A phenylalanine on one helix of the target, a DUF86 domain-containing protein from Hymenobacter, offered an aromatic surface in a site that also held several charged side chains. The binder was an antibody Fv, with VH and VL each numbered sequentially. All structures and outcomes here came from computational prediction, and none was measured in a laboratory.

Target sequence: MKEGRIDSRQRLLHMLEAIAEVQGFVAGVSRAEFDLDHRTLFACVRGVEILGEAARHVADEIKAQYPEINWRGIVDLRNFVVHQYFAIDNEALWLVIHDHLPVLKPQLERVLQALSV

Starting design: VH: EVQLQESGPSLVKPSQTLSLTCSVTGDYIIFSTSSWIRKFPGNKLEYMGYILTDYLTNYHPSLKSRISITRDTSKNQYYLQLNSVTTEDTATYYCARRGLAYWGQGTSVTVSS VL: DIVLTQSPATLSVTPGDSVSLSCRASQSVSESLHWYQQKSHESPRLLIKYASIRGSGIPSRFSGSGSGTDFTLSINSVETEDFGMYFCQQRHNGRWTFGGGTKLEIK

Initially, the VH loops contacted target residues from N70 to H100, including that phenylalanine, F80, while VL met target R31, E91, D99 and their neighbours. Each candidate was made from, and compared with, the reference: the best design up to that point.

## Candidate 1

VH I30V with VH Y55D greatly reduced predicted binding. In the reference, VH I30 (CDR-H1) lay against target H83, and VH Y55 (CDR-H2) hydrogen-bonded to target N70 and R72. The candidate could not be placed reliably, so its contacts were unknown and neither substitution could be singled out.

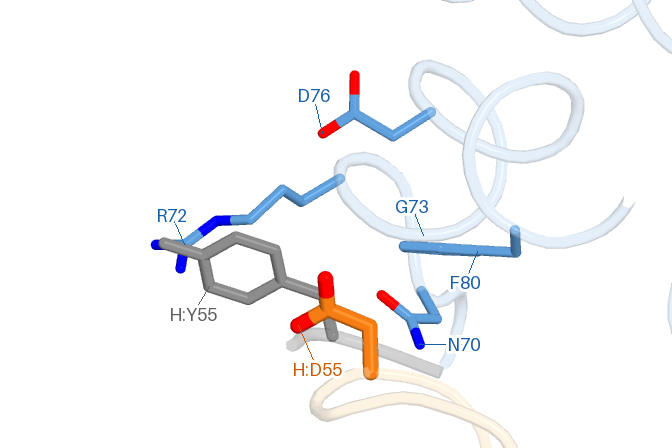
VH Y55D near target N70, R72 and D76, with the old side chain gray, the new one orange and target residues blue. In every panel, a dashed line is a polar contact in that particular model; the text counts only contacts that most of the models share.

## Candidate 2

Combining VH S32D and VH L56N sharply reduced predicted binding. VH S32 had hydrogen-bonded to target D89, and VH L56 had rested on target H100. No dependable pose emerged. An aspartate facing another aspartate may have been repelled, although the lost leucine surface could also have mattered.

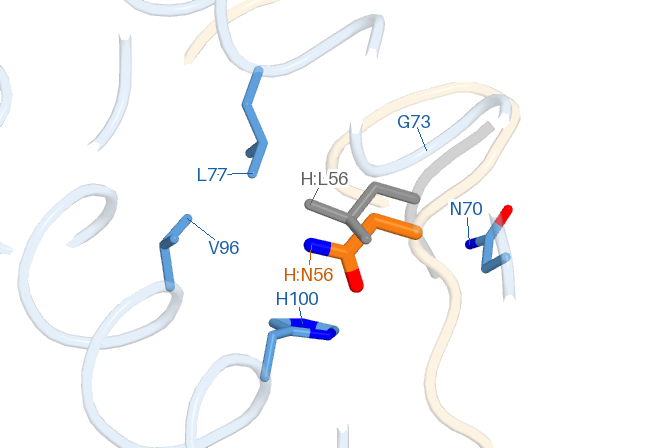
VH L56N, laid onto the earlier design's pose, near target L77, V96 and H100.

## Candidate 3

With VH L52G and VL R91K, predicted binding was severely reduced. VH L52 had covered target F80, while VL R91 (CDR-L3) formed a salt bridge with target E91. Glycine removed a side chain, and lysine kept the charge with different geometry, but the uncertain pose left the cause unresolved.

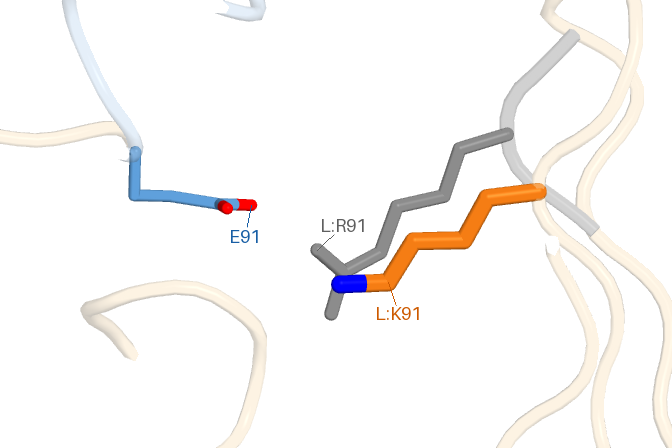
VL R91K beside target E91.

## Candidate 4

VH Y55W greatly reduced predicted binding. Tryptophan kept the backbone hydrogen bond to target N70 and still lay against target R72, but lost the hydrogen bond to that arginine. VH T53 also lost its bond to target D76. A larger ring without the hydroxyl apparently suited this polar patch poorly.

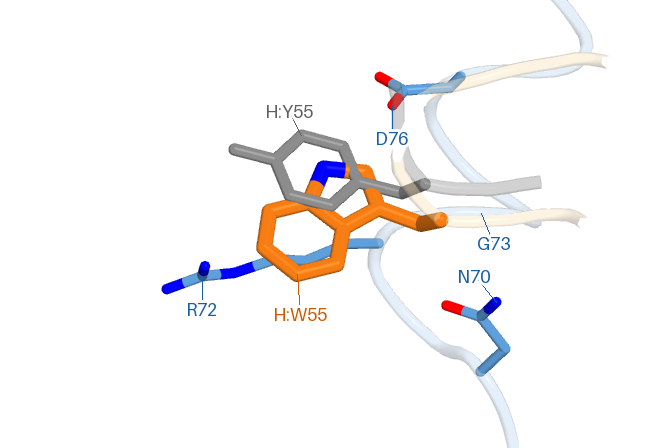
VH Y55W among target N70, R72, G73 and D76.

## Candidate 5

After VL G94Y, predicted binding was much reduced. The CDR-L3 glycine had made a backbone hydrogen bond to target D99, whereas the candidate had no trustworthy pose. So close an approach may have left no room for a ring, or required glycine's conformational freedom.

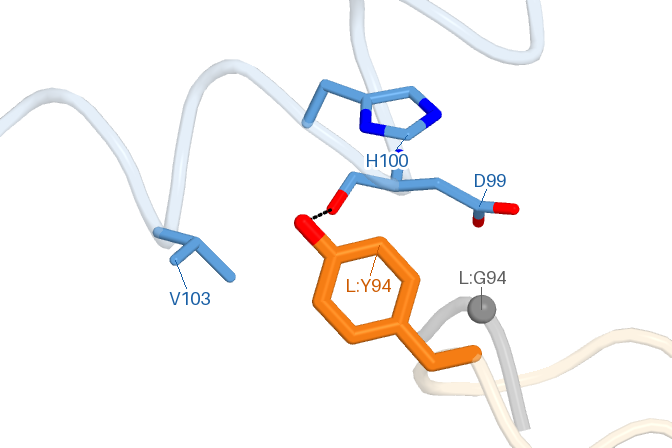
VL G94Y near target D99, H100 and V103.

## Candidate 6

VH I29S improved predicted binding and was carried into the new reference. Neither side chain touched the target consistently, but VH I30 gained contact with target F80 and Q84, and VH F31 with target F80. Meanwhile, VH L52 left target F80, and two hydrogen bonds disappeared: VH S32's backbone to target D89, and VH T53 to target D76. The smaller residue probably acted indirectly, letting CDR-H1 settle differently.

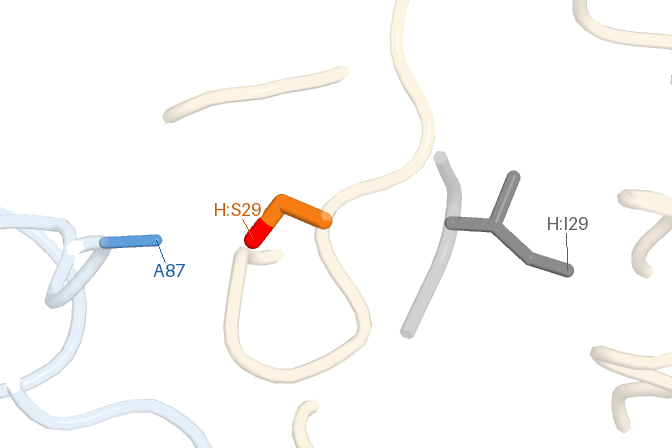
VH I29S near target A87, with the old binder laid onto the new pose.

## Candidate 7

VH Y55D, now alone, greatly reduced predicted binding. Aspartate formed a salt bridge with target R72, but lost the tyrosine's contact with target D76. Despite some new contacts elsewhere, VH I30 left target F80 and Q84, and VH F31 left target V81. Charge pairing seemingly could not replace the tyrosine's fit.

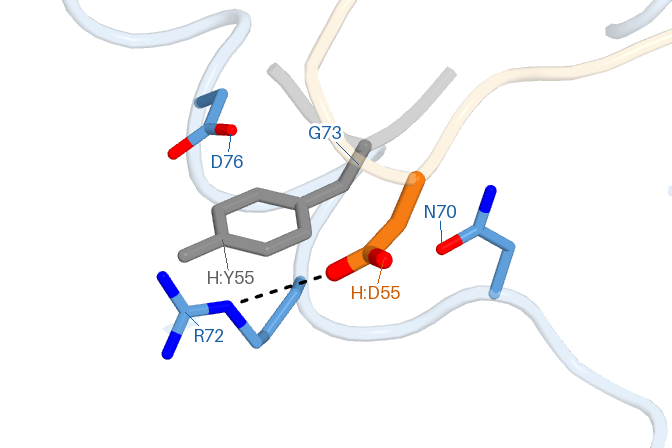
VH Y55D with target N70, R72, G73 and D76.

## Candidate 8

The pair VH F31I and VH Y55Q left predicted binding sharply reduced. VH F31 had reached target L77, F80, V81, A92 and V96, of which isoleucine retained only L77 and F80. Glutamine kept the backbone bond to target N70 but lost target R72 and D76. Removing either ring could have been responsible.

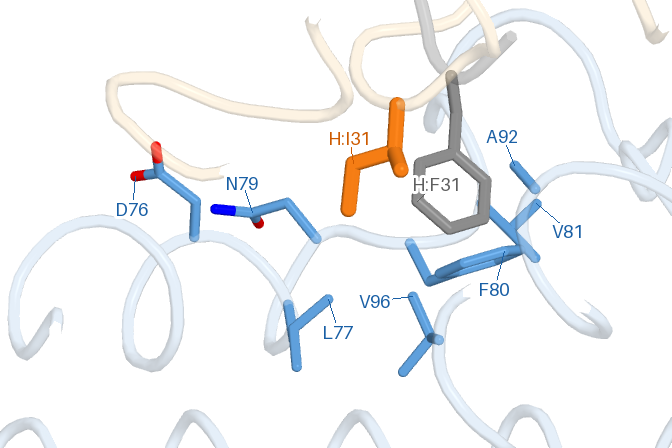
VH F31I facing target L77, F80, V81, A92 and V96.

## Candidate 9

For VH S32K, predicted binding was greatly reduced. A salt bridge to target D89 replaced the serine's hydrogen bond, yet VH I30 lost target F80 and Q84, and VH F31 lost target V81. The long lysine may have displaced CDR-H1 from its hydrophobic contacts.

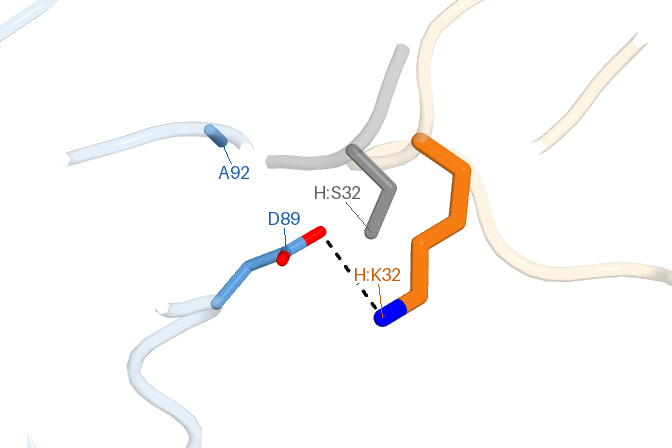
VH S32K beside target D89 and A92.

## Candidate 10

VH D54N with VL S30N left predicted binding essentially unchanged, and neither was kept. VH D54 had sat near the like-charged target D76, whereas asparagine allowed a backbone hydrogen bond to it. VL position 30 made no lasting contact in either form. Removing the apparent repulsion brought no evident gain in this pairing.

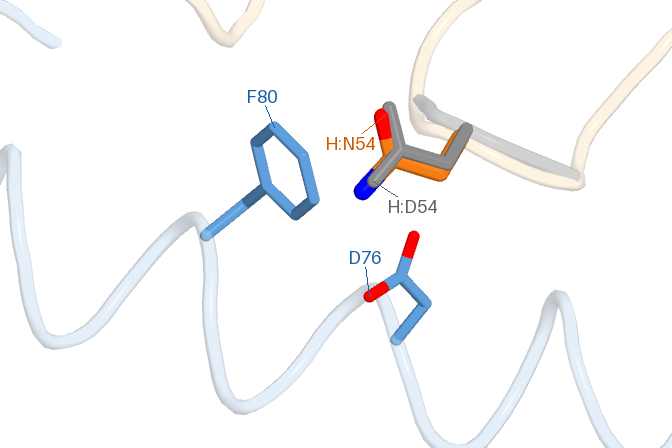
VH D54N near target D76 and F80.

## Candidate 11

With VH I30M, predicted binding was about unchanged, and the reference stood. Methionine kept the contact with target F80 but not Q84, suggesting that hydrophobic cover of the ring mattered more than the exact side chain.

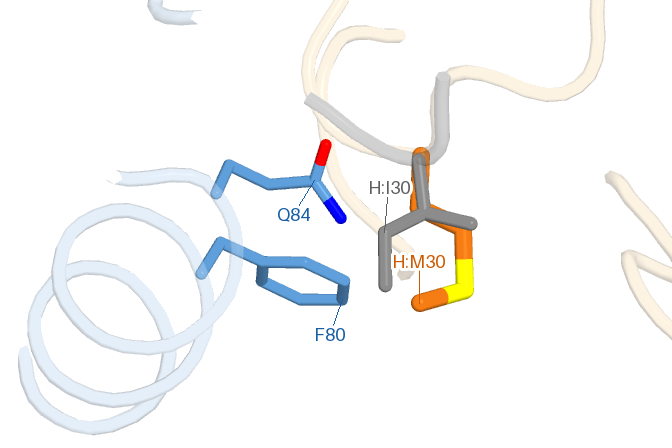
VH I30M beside target F80 and Q84.

## Candidate 12

VL K49N made no appreciable difference to predicted binding and was not retained. The framework lysine had been close to the positively charged target R31, while asparagine made no regular contact. Any repulsion there was presumably minor.

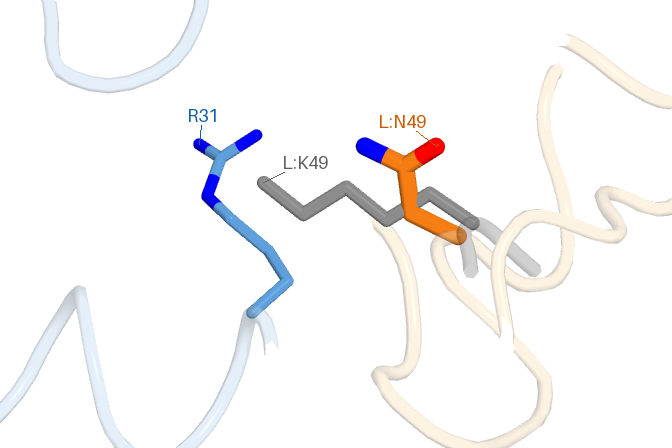
VL K49N near target R31.

## Candidate 13

Predicted binding was improved by VH D54P, which joined the reference. Proline removed the negative charge near target D76 and rested against target F80. Since the asparagine in candidate 10 had also removed that charge, the benefit more likely came from nonpolar contact or a stiffer CDR-H2.

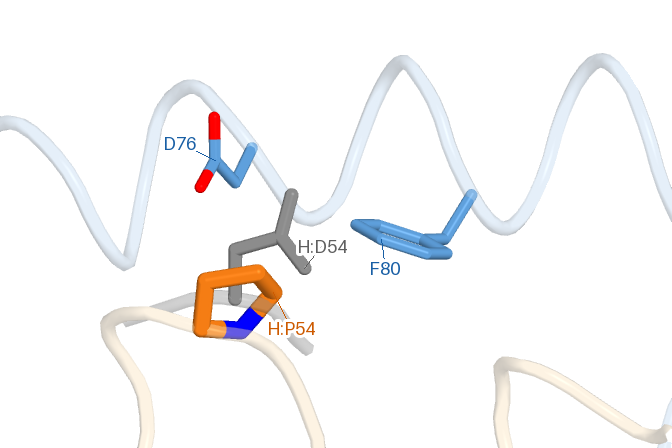
VH D54P with target D76 and F80.

## Candidate 14

Together, VH T33S and VL R95K improved predicted binding, and both were carried forward. Threonine and serine alike only grazed target L95, and neither residue at VL position 95 engaged the target steadily. The contacts did not explain the gain, and neither substitution could be credited separately.

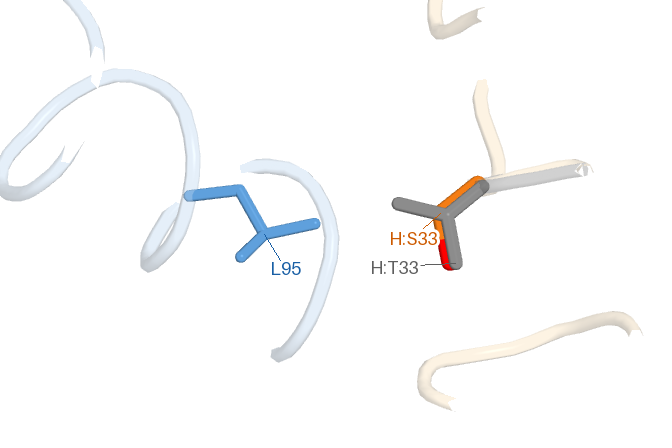
VH T33S near target L95.

## Candidate 15

VH R98N with VL K49Y greatly reduced predicted binding. The CDR-H3 arginine had formed a salt bridge with target D89, which asparagine merely brushed, and the new tyrosine only skimmed target R31 and D35. VH S32 also lost its bond to target D89, and VH F31 lost target I88. Disruption around target D89 was a plausible cause, though the tyrosine's part was not isolated.

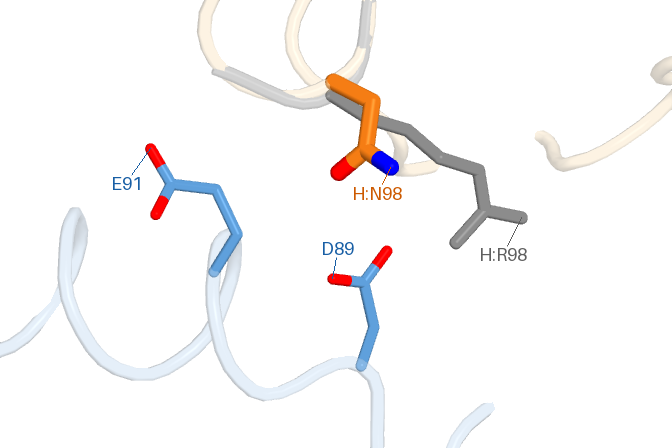
VH R98N near target D89 and E91.

## Candidate 16

VH F31L reduced predicted binding. Leucine kept target L77 and F80 and gained Q84, but no longer reached target V81, I88, A92 or V96. Like isoleucine earlier, it appeared unable to fill the hydrophobic pocket as the flat ring had.

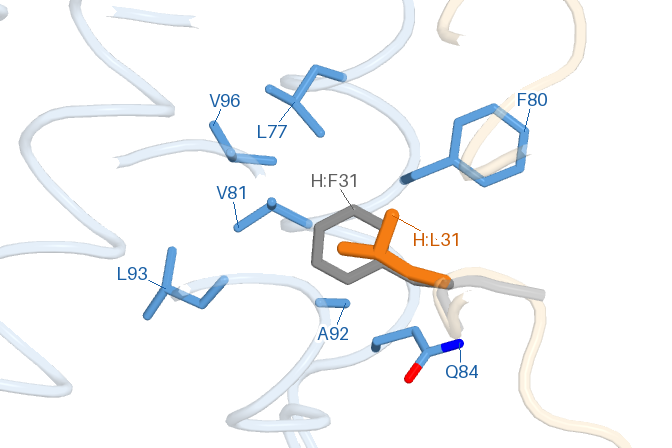
VH F31L among target L77, F80, V81, Q84, A92 and V96.

## Candidate 17

When VH F31L was joined by VH P54E, predicted binding was severely reduced. Leucine touched only target F80, while glutamate lost the proline's contact with that ring, as did VH I30 and VH T53. The drop exceeded that for VH F31L alone, suggesting an added cost from losing proline or restoring a negative charge near target D76.

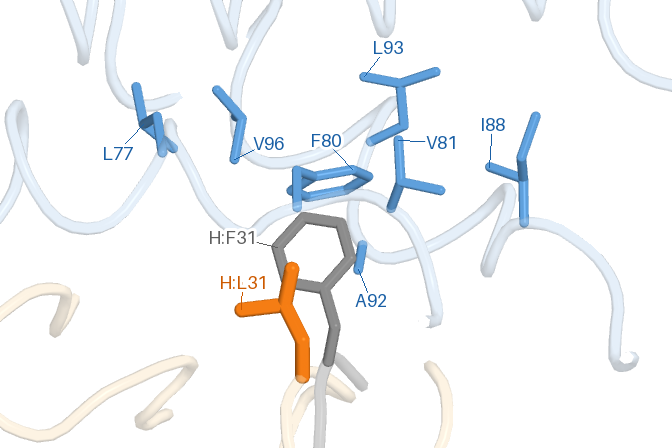
VH F31L facing target L77, F80, V81, I88, A92 and V96.

## Candidate 18

VL Y50V greatly reduced predicted binding. The CDR-L2 tyrosine had hydrogen-bonded to target R31 and E91 and lain against target R31 and W94. Valine touched only target R31 and A32, and VL I53 lost target R31. A short nonpolar side chain apparently could not span this mixed polar and aromatic surface.

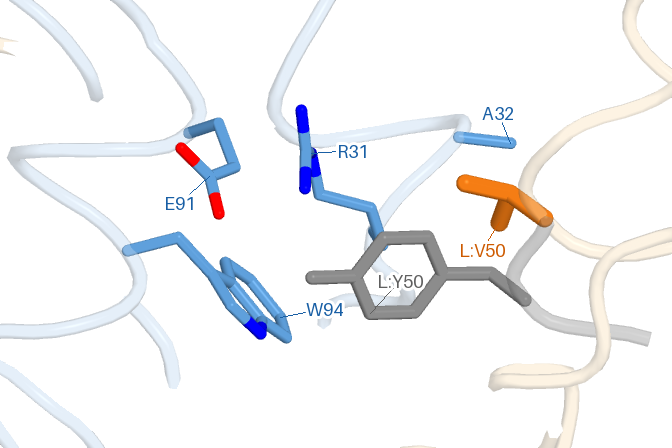
VL Y50V with target R31, A32, E91 and W94.

## Final design

Candidate 14 was the best overall, carrying VH I29S, VH T33S, VH D54P and VL R95K. Its predicted binding was greatly improved over the starting design, and its interface was modelled with confidence.

Final sequence: VH: EVQLQESGPSLVKPSQTLSLTCSVTGDYSIFSSSSWIRKFPGNKLEYMGYILTPYLTNYHPSLKSRISITRDTSKNQYYLQLNSVTTEDTATYYCARRGLAYWGQGTSVTVSS VL: DIVLTQSPATLSVTPGDSVSLSCRASQSVSESLHWYQQKSHESPRLLIKYASIRGSGIPSRFSGSGSGTDFTLSINSVETEDFGMYFCQQRHNGKWTFGGGTKLEIK

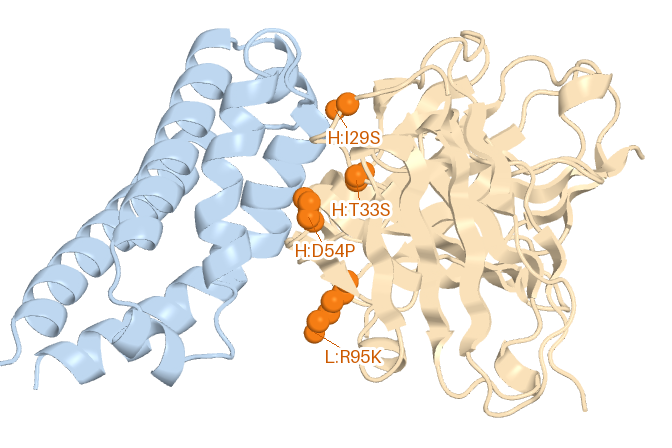
The final complex, with the target pale blue, the binder pale orange and side chains that differ from the start as orange spheres.

## What the target wanted

The predictions favored nonpolar cover around target F80: phenylalanine at VH 31, reaching the pocket lined by target L77, V81, I88, A92 and V96, with isoleucine or methionine at VH 30 and proline at VH 54. Serine at VH 29 seemed to support this arrangement indirectly.

Around that core, they favored tyrosine at VH 55 against target R72 and D76, tyrosine at VL 50 between target R31, E91 and W94, serine at VH 32 beside target D89, and glycine at VL 94 beside target D99. The best design also kept VH Y50 bonded to target D99 and H100, and salt bridges from VH R98 to target D89 and VL R91 to target E91, although none of these was tested alone.

The predictions disfavored trading the aromatic side chains at VH 31 and VL 50 for aliphatic ones, replacing the tyrosine at VH 55, enlarging VH 32 or VL 94, and adding a salt bridge at the expense of the packing around target F80.